# An 80-residue minibinder against a galectin

The starting design lays a helix and a four-stranded sheet against a galectin from a jawed vertebrate. The structures and binding effects described here may be plausible, but they are computed, not measured.

Target: MMSLDNFHRTVRSPVVPYAGTLIDGLSPGDLVIIHGFVPEDSERFQVDFQCGNSTKPRADVAFHFNPRFKRSGCLVCNTLQNERWGTEEITYEMPFEKMKPFEIVFMVRHDKFQVSVNQKHVLLYKHRINLEKIDTLAISGKVKVTLVGFVSNKEDVPDTSQFVIPYSTKLNYSVEPGRTIIVKGEVKEKANGFTINLKPSESSDIALHLNPRIKDNVFVRNSYLFNSWGEEETSIAHFPFSPGMYFELIIFCKDHQYNVAINGMHILEYKHRFKQLDKIRILEVFGDIQLLDVRCW

Starting design: LSLFFLMLLPLLRFLREVVPGYEDYKAYLETAYSWGKYEYFIARMKSKTTDEIFDVLVEYDRETKEFEVLQTYDAEGRIR

The two are predicted to dock like this:
């Protein structure tokens, strides 16, 4: 839950190379957002989360995020500590297109950074330097930056003791048009898959069966009606889950379909097969996730 | 390209316009998501002085650049 009044700030069109103080440091739940574009002749740029801004000795870089554009391109991540680079972590996928606007989101988690580009998950980077030592954001290399944004998402200490997998609950209200359900979780490191079901009370029917199969990169959707599964729906532009990923799965019920989004990005639509929406009151969650929260509106 | 971050100030301005007694509340963003040309926000309004809480579902049309309140919910999730 993000306060809209007191924890939003921006830097517009900073000059690159940029270095700025992270006022109050970084805390779990914080976002660092970068808008910009990559010039046609760029070979590389980097975003560095640093411990100070000293040049002699060179400040530690807790998280070096370094897109490299030669050949098919890659993302190189590393840590500089006591003027020595550690082991590189390389992602062989290039989400940046030259001469097109981009958005990078760095989500700070207690144990790692979670990075997305253009609303698509890209990588995780486990903290090698204590998060509380980071106080500086630097951007350098051949990149044009149009905005740097800082969002403080100071969360209360979560009480997740009631969210034990397998989870089943009776919703306060039926899942009728206009209702929103949010399921917050973390995908386990060796996840095969997980399931979210919407069900009518006192029935074996399943109105909506959402089954991401992480091992196979297949998002199965179906309904269980009259003691049988219907036709599976698996078509999807991209599979939105990765092992270890934090996610918010959003189900929005409309007159004729459910809309499903992951981390704010629309992923799929599912036309209603079970049409007695006023009877749908059971939410089930099971499989290879840690369940963190369930919210309904 | 996501407009989520760029929309925070415009969303605040809209909420200030449409929520009676806005200055008596702290506003929080519960979630945001996009669908087609639309951006959706669920904002939580917490009274500064009482235990009152209500939630507002807001739709933004990227083509018309207009906000609209679709629904308001009480603390128990009842539609108001």
């Amino acid at each position: 839950m993000m306060s809209l009044d007191n924890f939003h700030r921006t830097v517009r069109s900073p000059v690159v190379p940029y270095a700025g103080t992270l006022i109050d440091g970084l805390s779990p739940g914080d976002l660092v957002i970068i808008h910009g574009f990559v010039p046609e002749d760029s070979e590389r740029f980097q975003v560095d989360f640093q411990c100070g801004n000293s040049t002699k000795p060179r400040a530690d870089v807790a998280f070096h995020f370094n897109p490299r554009f030669k050949r098919s391109g890659c993302l190189v991540c590393n840590t500089l500590q006591n003027e020595r680079w550690g082991t590189e972590e390389i992602t062989y996928e290039m989400p940046f297109e030259k001469m097109k606007p981009f958005e990078i989101v760095f989500m700070v988690r207690h144990d790692k950074f979670q990075v997305s580009v253009n609303q698509k998950h890209v990588l995780l980077y486990k903290h090698r330097i204590n998060l509380e030592k980071i106080d500086t954001l630097a951007i350098s290399g051949k990149v044009k930056v149009t905005l740097v944004g800082f969002v403080s998402n100071k969360e209360d200490v979560p009480d997740t003791s009631q969210f034990v997998i397998p989870y089943s609950t009776k919703l306060n209200y039926s899942v009728e048009p206009g209702r929103t359900i949010i399921v917050k979780g973390e995908v386990k490191e060796k996840a095969n898959g997980f399931t979210i079901n919407l069900k009518p009370s006192e029935s074996s029917d399943i109105a909506l069966h959402l089954n991401p199969r992480i091992k196979d990169n297949v998002f199965v959707r179906n309904s269980y009606l009259f003691n049988s599964w219907g036709e599976e729906e698996t078509s999807i532009a991209h599979f939105p889950f990765s092992p270890g990923m934090y996610f918010e799965l959003i189900i929005f019920c409309k007159d004729h379909q459910y809309n499903v989004a992951i981390n704010g990005m629309h992923i799929l639509e599912y036309k209603h097969r079970f049409k007695q929406l006023d009877k749908i009151r059971i939410l089930e969650v099971f499989g290879d996730i840690q369940l963190l929260d369930v919210r309904c509106w | 390209l996501s407009l989520f971050f760029l929309m925070l100030l415009p969303l605040l301005r809209f909420l200030r316009e449409v929520v009676p007694g806005y200055e008596d509340y702290k506003a929080y963003l519960e979630t945001a998501y996009s669908w087609g040309k639309y951006e959706y926000f669920i904002a939580r309004m917490k009274s500064k002085t009482t235990d009152e809480i209500f939630d507002v579902l807001v739709e933004y049309d990227r083509e018309t650049k207009e906000f609209e309140v679709l629904q308001t919910y009480d603390a128990e999730g009842r539609i108001r």

The binder's first strand forms backbone hydrogen bonds with target Met2 and Leu4 at one end, and with Gly264 and His266 at the other. Its sheet covers target Ile182, Phe252 and Trp297, while its helix sets Phe5 against target Ile33, Leu147 and Val151. Each mutant is built on the current lead, initially this design, and compared with it.

## 1. Glu30→Gly + Ile42→Arg

This mutant is a far poorer predicted binder, with no reliable pose. In the lead, Glu30 forms a salt bridge with target Arg295, and both substituted residues touch target Trp297. Removing the acid while adding a positive charge nearby plausibly disrupts this patch.

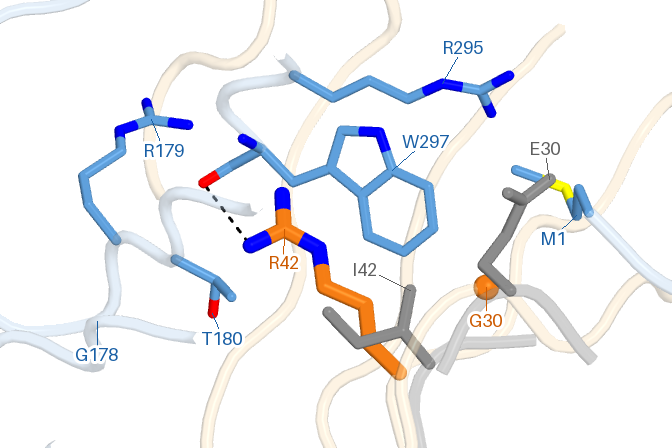
Glu30→Gly + Ile42→Arg near target Thr180, Arg295 and Trp297, with old side chains gray, new ones orange and target residues blue. These views use one predicted model apiece and draw its polar contacts as dashes; the text goes by what most predictions agree on, which may be fewer bonds.

## 2. Glu30→Gly + Arg78→Tyr

The pair is predicted to diminish binding sharply. No dependable pose shows what replaces Arg78's contact with target Tyr173. Suspicion falls on the recurring Gly30, which cannot form a salt bridge and suits strands poorly, but it is never tested alone.

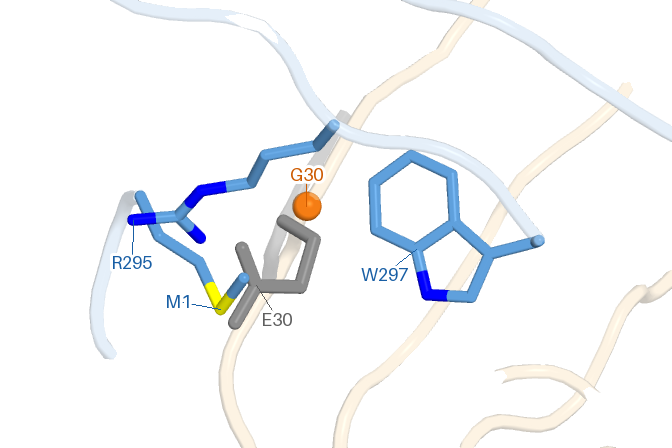
Glu30→Gly beside target Met1, Arg295 and Trp297.

## 3. Trp35→Asp

This mutant is predicted to bind more tightly and becomes the current lead. The loop tryptophan lies against target Asn259 and His266 and hydrogen-bonds to Glu269. Aspartate keeps the His266 contact and forms a salt bridge with target Lys254, suggesting that this polar site has no need of a large ring.

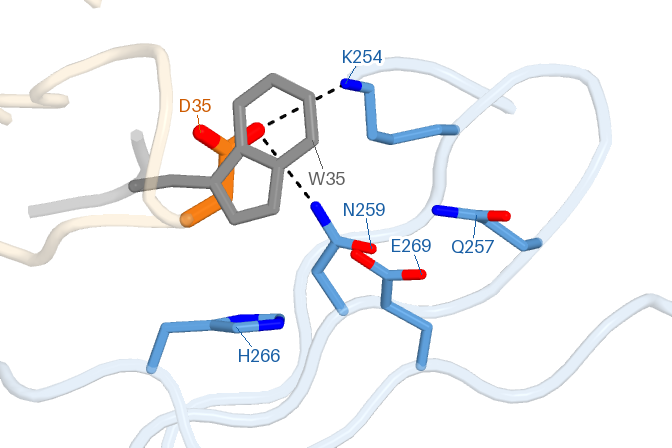
Trp35→Asp among target Lys254, Asn259, His266 and Glu269.

## 4. Ser2→Arg

Predicted binding is essentially unchanged, and the lead stands. At the start of the helix, serine hydrogen-bonds to target Glu103, whereas arginine bonds to target Gln119, apparently an even exchange.

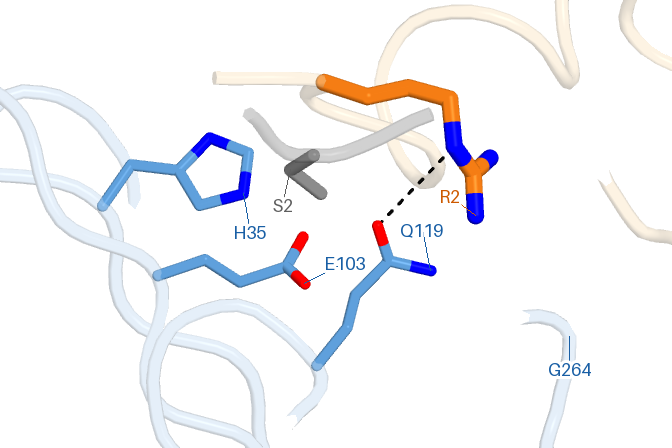
Ser2→Arg near target Glu103 and Gln119.

## 5. Leu29→Val

The valine mutant is predicted to bind much more weakly. This first-strand position retains its backbone bond to target Met2 and its contact with Leu4, but no longer packs against Met2. Although valine suits strands, it seems too short to serve both target residues.

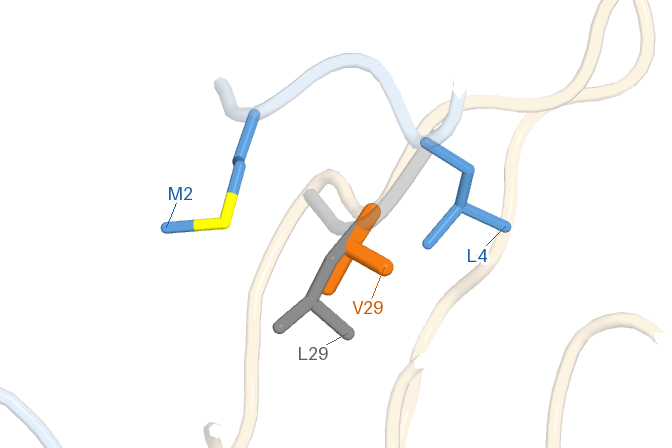
Leu29→Val beside target Met2 and Leu4.

## 6. Tyr28→Gly + Tyr33→Ser

A far poorer predicted binder results, and its placement is uncertain. In the lead, Tyr28 covers target Met1 through Ser3, while Tyr33 meets target Ile250 and Phe252 and hydrogen-bonds to Thr180. Losing both rings probably strips packing from both ends of the first strand, though their shares cannot be separated.

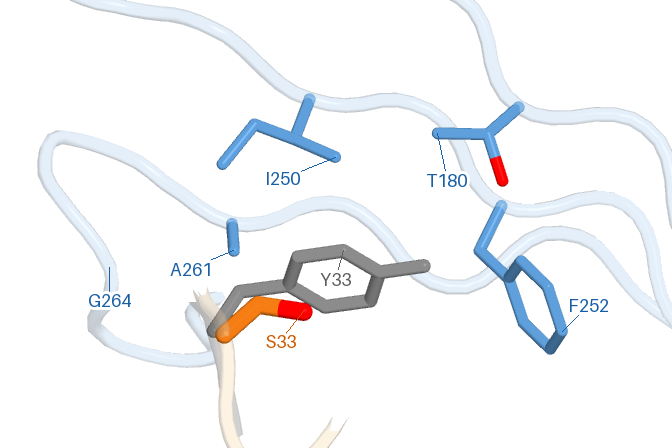
Tyr33→Ser facing target Thr180, Ile250 and Phe252.

## 7. Ser2→Gly + Thr31→Ala

Together these substitutions are predicted to boost binding, and both enter the lead. Gly2 gives up the hydrogen bond to target Glu103, and Ala31 only grazes target Ile182, where threonine packed. Binder Arg78 regains contact with target Tyr173, but the local contacts do not explain the gain.

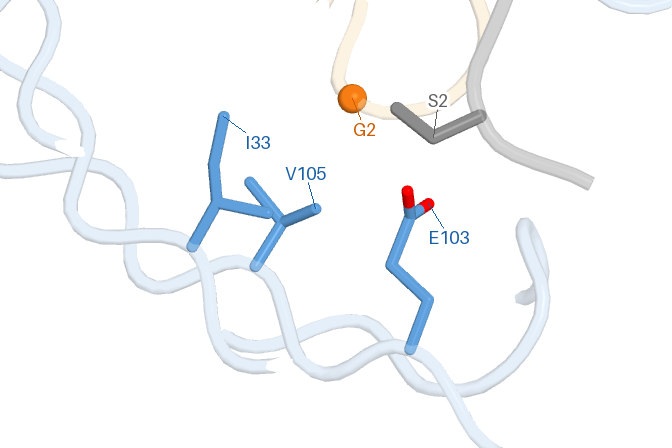
Ser2→Gly near target Ile33, Glu103 and Val105, with the old binder overlaid on the new pose.

## 8. Asp35→Leu + Glu76→Asp

This mutant is predicted to bind far more weakly. Leu35 touches target Asn259 and His266 but forfeits the salt bridge to Lys254, while Asp76, in another loop, gains a backbone hydrogen bond to target Tyr173. A purely hydrocarbon side chain in the polar site is the likelier cause, although neither change is isolated.

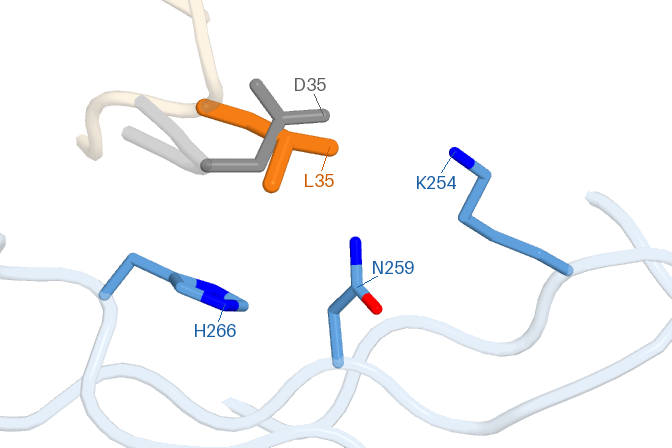
Asp35→Leu among target Lys254, Asn259 and His266.

## 9. Leu11→Phe + Ala31→Phe

The added rings are predicted to diminish binding greatly. Both replace glancing contacts: Phe11 rests on target Leu4, and Phe31 on target Thr180, Ile182 and Trp297. Binder Tyr33, however, loses target Thr180 and shifts toward His266. Bulk at position 31 may displace its neighbor, so extra contact need not mean a better fit.

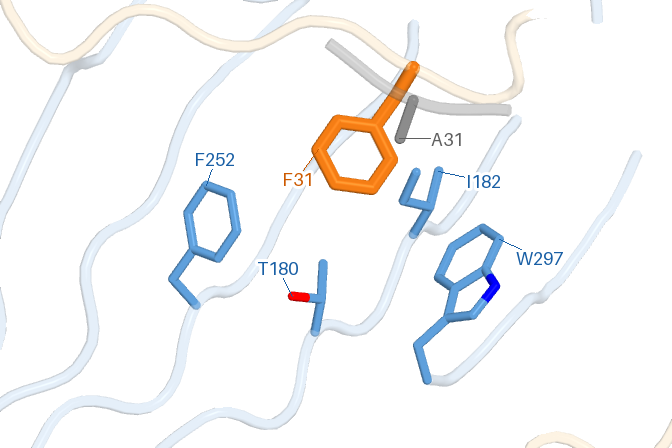
Ala31→Phe against target Thr180, Ile182, Phe252 and Trp297.

## 10. Leu3→Ile + Thr72→Val

The mutant is a comparable predicted binder and is not carried forward. On the helix, Ile3 preserves leucine's contact with target Gln119 and adds Gly264. Binder position 72 has no persistent target partner with either residue.

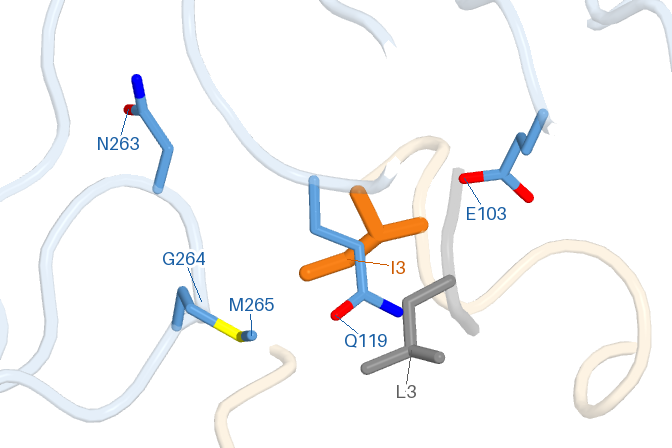
Leu3→Ile near target Gln119 and Gly264.

## 11. Ser34→Ala

Alanine leaves predicted binding about where it was, so serine stays. Either residue bonds to target Gly264 through the backbone, which presumably makes the hydroxyl dispensable.

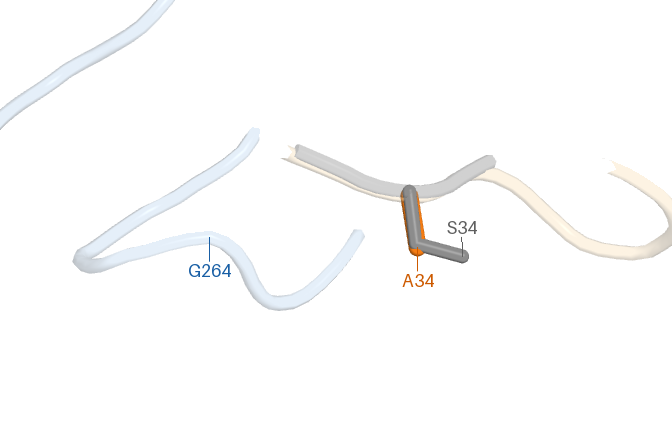
Ser34→Ala beside target Gly264.

## 12. Asp55→Ile + Tyr73→Glu

This combination is a much poorer predicted binder. In the lead, both sheet residues lie against target Trp297, with Asp55 hydrogen-bonding to it and Tyr73 to the backbone of target Gly178. Ile55 retains only the packing, and Glu73 instead pairs with target Arg179. That salt bridge apparently cannot repay the lost hydrogen bonds and aromatic contact.

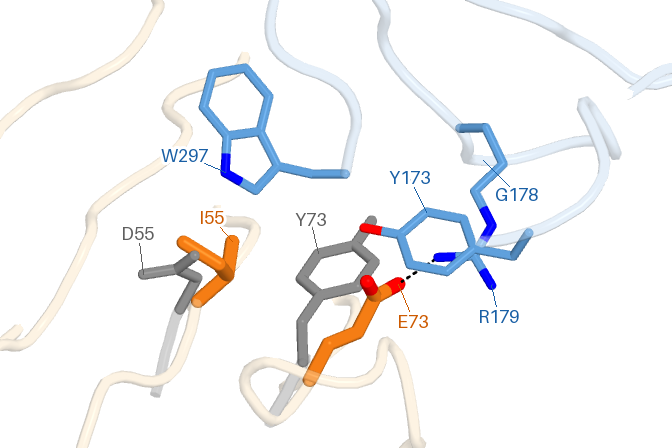
Asp55→Ile + Tyr73→Glu around target Gly178, Arg179 and Trp297.

## 13. Leu12→Ala + Tyr33→Trp

The mutant is a better predicted binder and takes over as the current lead. Trp33 loses tyrosine's hydrogen bond to target Thr180, but keeps its packing partners and adds target Ala261. On the helix, Ala12 largely releases target Leu4, which binder Leu11 now engages. The broader ring may cover its nonpolar patch better, though the gain belongs to the pair.

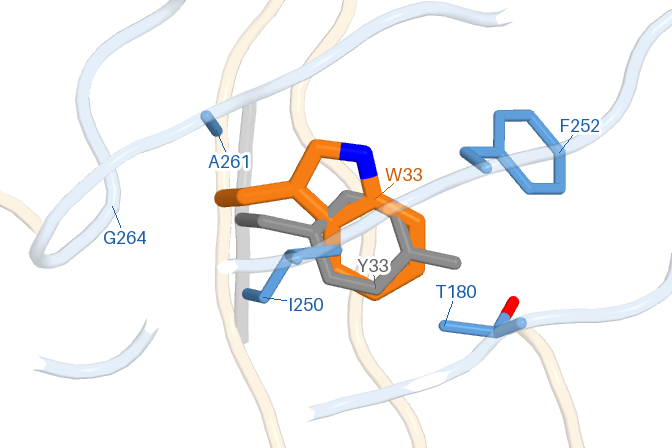
Tyr33→Trp against target Thr180, Ile250, Phe252 and Ala261.

## 14. Ala31→Ile + Asp35→His

Little changes in predicted binding, and the lead is retained. Ile31 extends alanine's slight contact into packing with target Ile182, Ile250 and Trp297. Asp35 now touches only target His266, without its earlier salt bridge, while His35 hydrogen-bonds to target Asn259 and His266. Unless the effects cancel, position 31 tolerates moderate bulk and position 35 needs no negative charge.

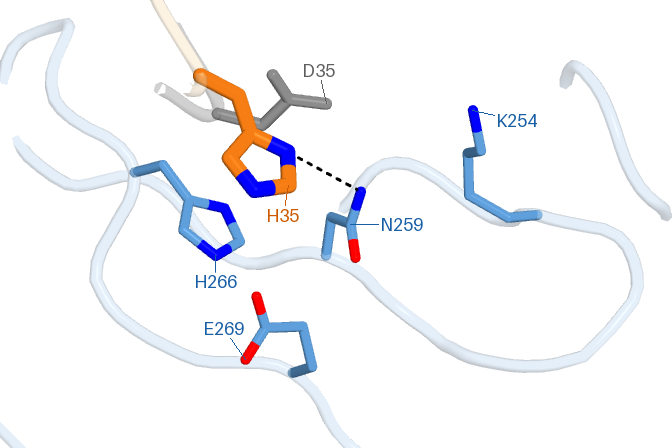
Asp35→His among target Lys254, Asn259, His266 and Glu269.

## 15. Phe5→Tyr + Glu30→Gln

This mutant is predicted to bind about as tightly as the lead, which stays. Tyr5 keeps most of phenylalanine's packing and adds hydrogen bonds to target Thr10 and the Arg9 backbone. Gln30 trades the salt bridge with target Arg295 for a hydrogen bond and still touches Trp297, suggesting that reach and polarity can suffice without charge.

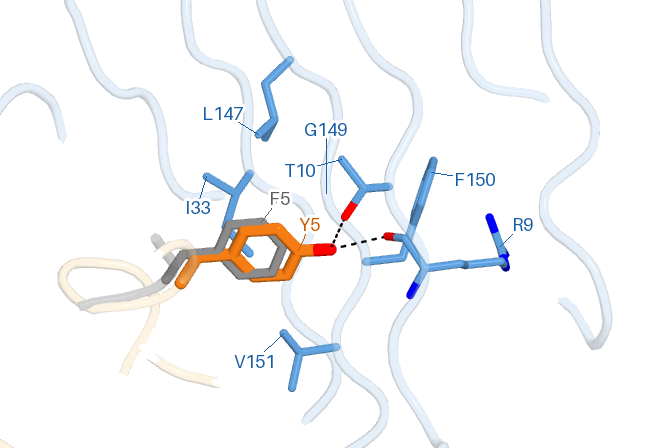
Phe5→Tyr among target Arg9, Thr10, Ile33, Leu147 and Val151.

## 16. Leu3→Phe + Arg78→Glu

The predicted effect is roughly neutral, and neither substitution is kept. Phe3 retains target Gln119 and also reaches Met265, while Glu78 adds hydrogen bonds to the existing contact with target Tyr173. Such loop bonds may merely replace bonds to water.

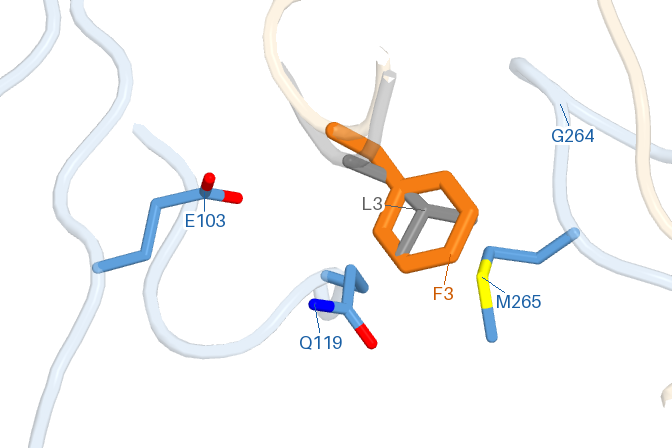
Leu3→Phe near target Gln119 and Met265.

## What the predictions favor

The best design is mutant 13, carrying Ser2→Gly + Leu12→Ala + Thr31→Ala + Tyr33→Trp + Trp35→Asp. It is a far better predicted binder than the start, with a confidently modelled interface.

Final design: LGLFFLMLLPLARFLREVVPGYEDYKAYLEAAWSDGKYEYFIARMKSKTTDEIFDVLVEYDRETKEFEVLQTYDAEGRIR

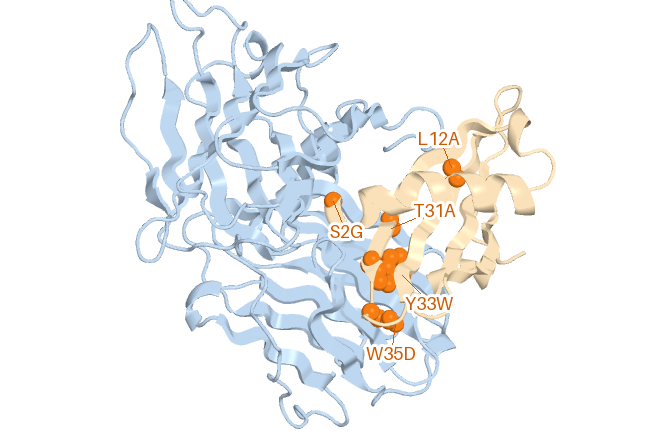
The final complex, with the target pale blue, the binder pale orange and side chains that differ from the start as orange spheres.

The predictions favor a first strand that pairs with the target backbone at both ends. It should carry leucine at 29 for target Met2 and Leu4, glutamate or glutamine at 30 for target Arg295 and Trp297, and a large aromatic at 33 for target Ile250 and Phe252. Loop position 35 does best with a polar residue, aspartate or apparently histidine, and helix position 5 accepts phenylalanine or tyrosine. Binder Tyr28, Ile42, Asp55 and Tyr73 appear worth keeping, although that evidence comes from paired substitutions. Binder positions 2, 3, 34 and 72 are more forgiving.

The clearest change to avoid is shortening binder Leu29. Glycine at 30, phenylalanine at 31, serine at 33 and leucine at 35 each occur in pairs with large predicted losses. Against this target, preserving the fit of the sheet appears to matter more than adding contacts around it.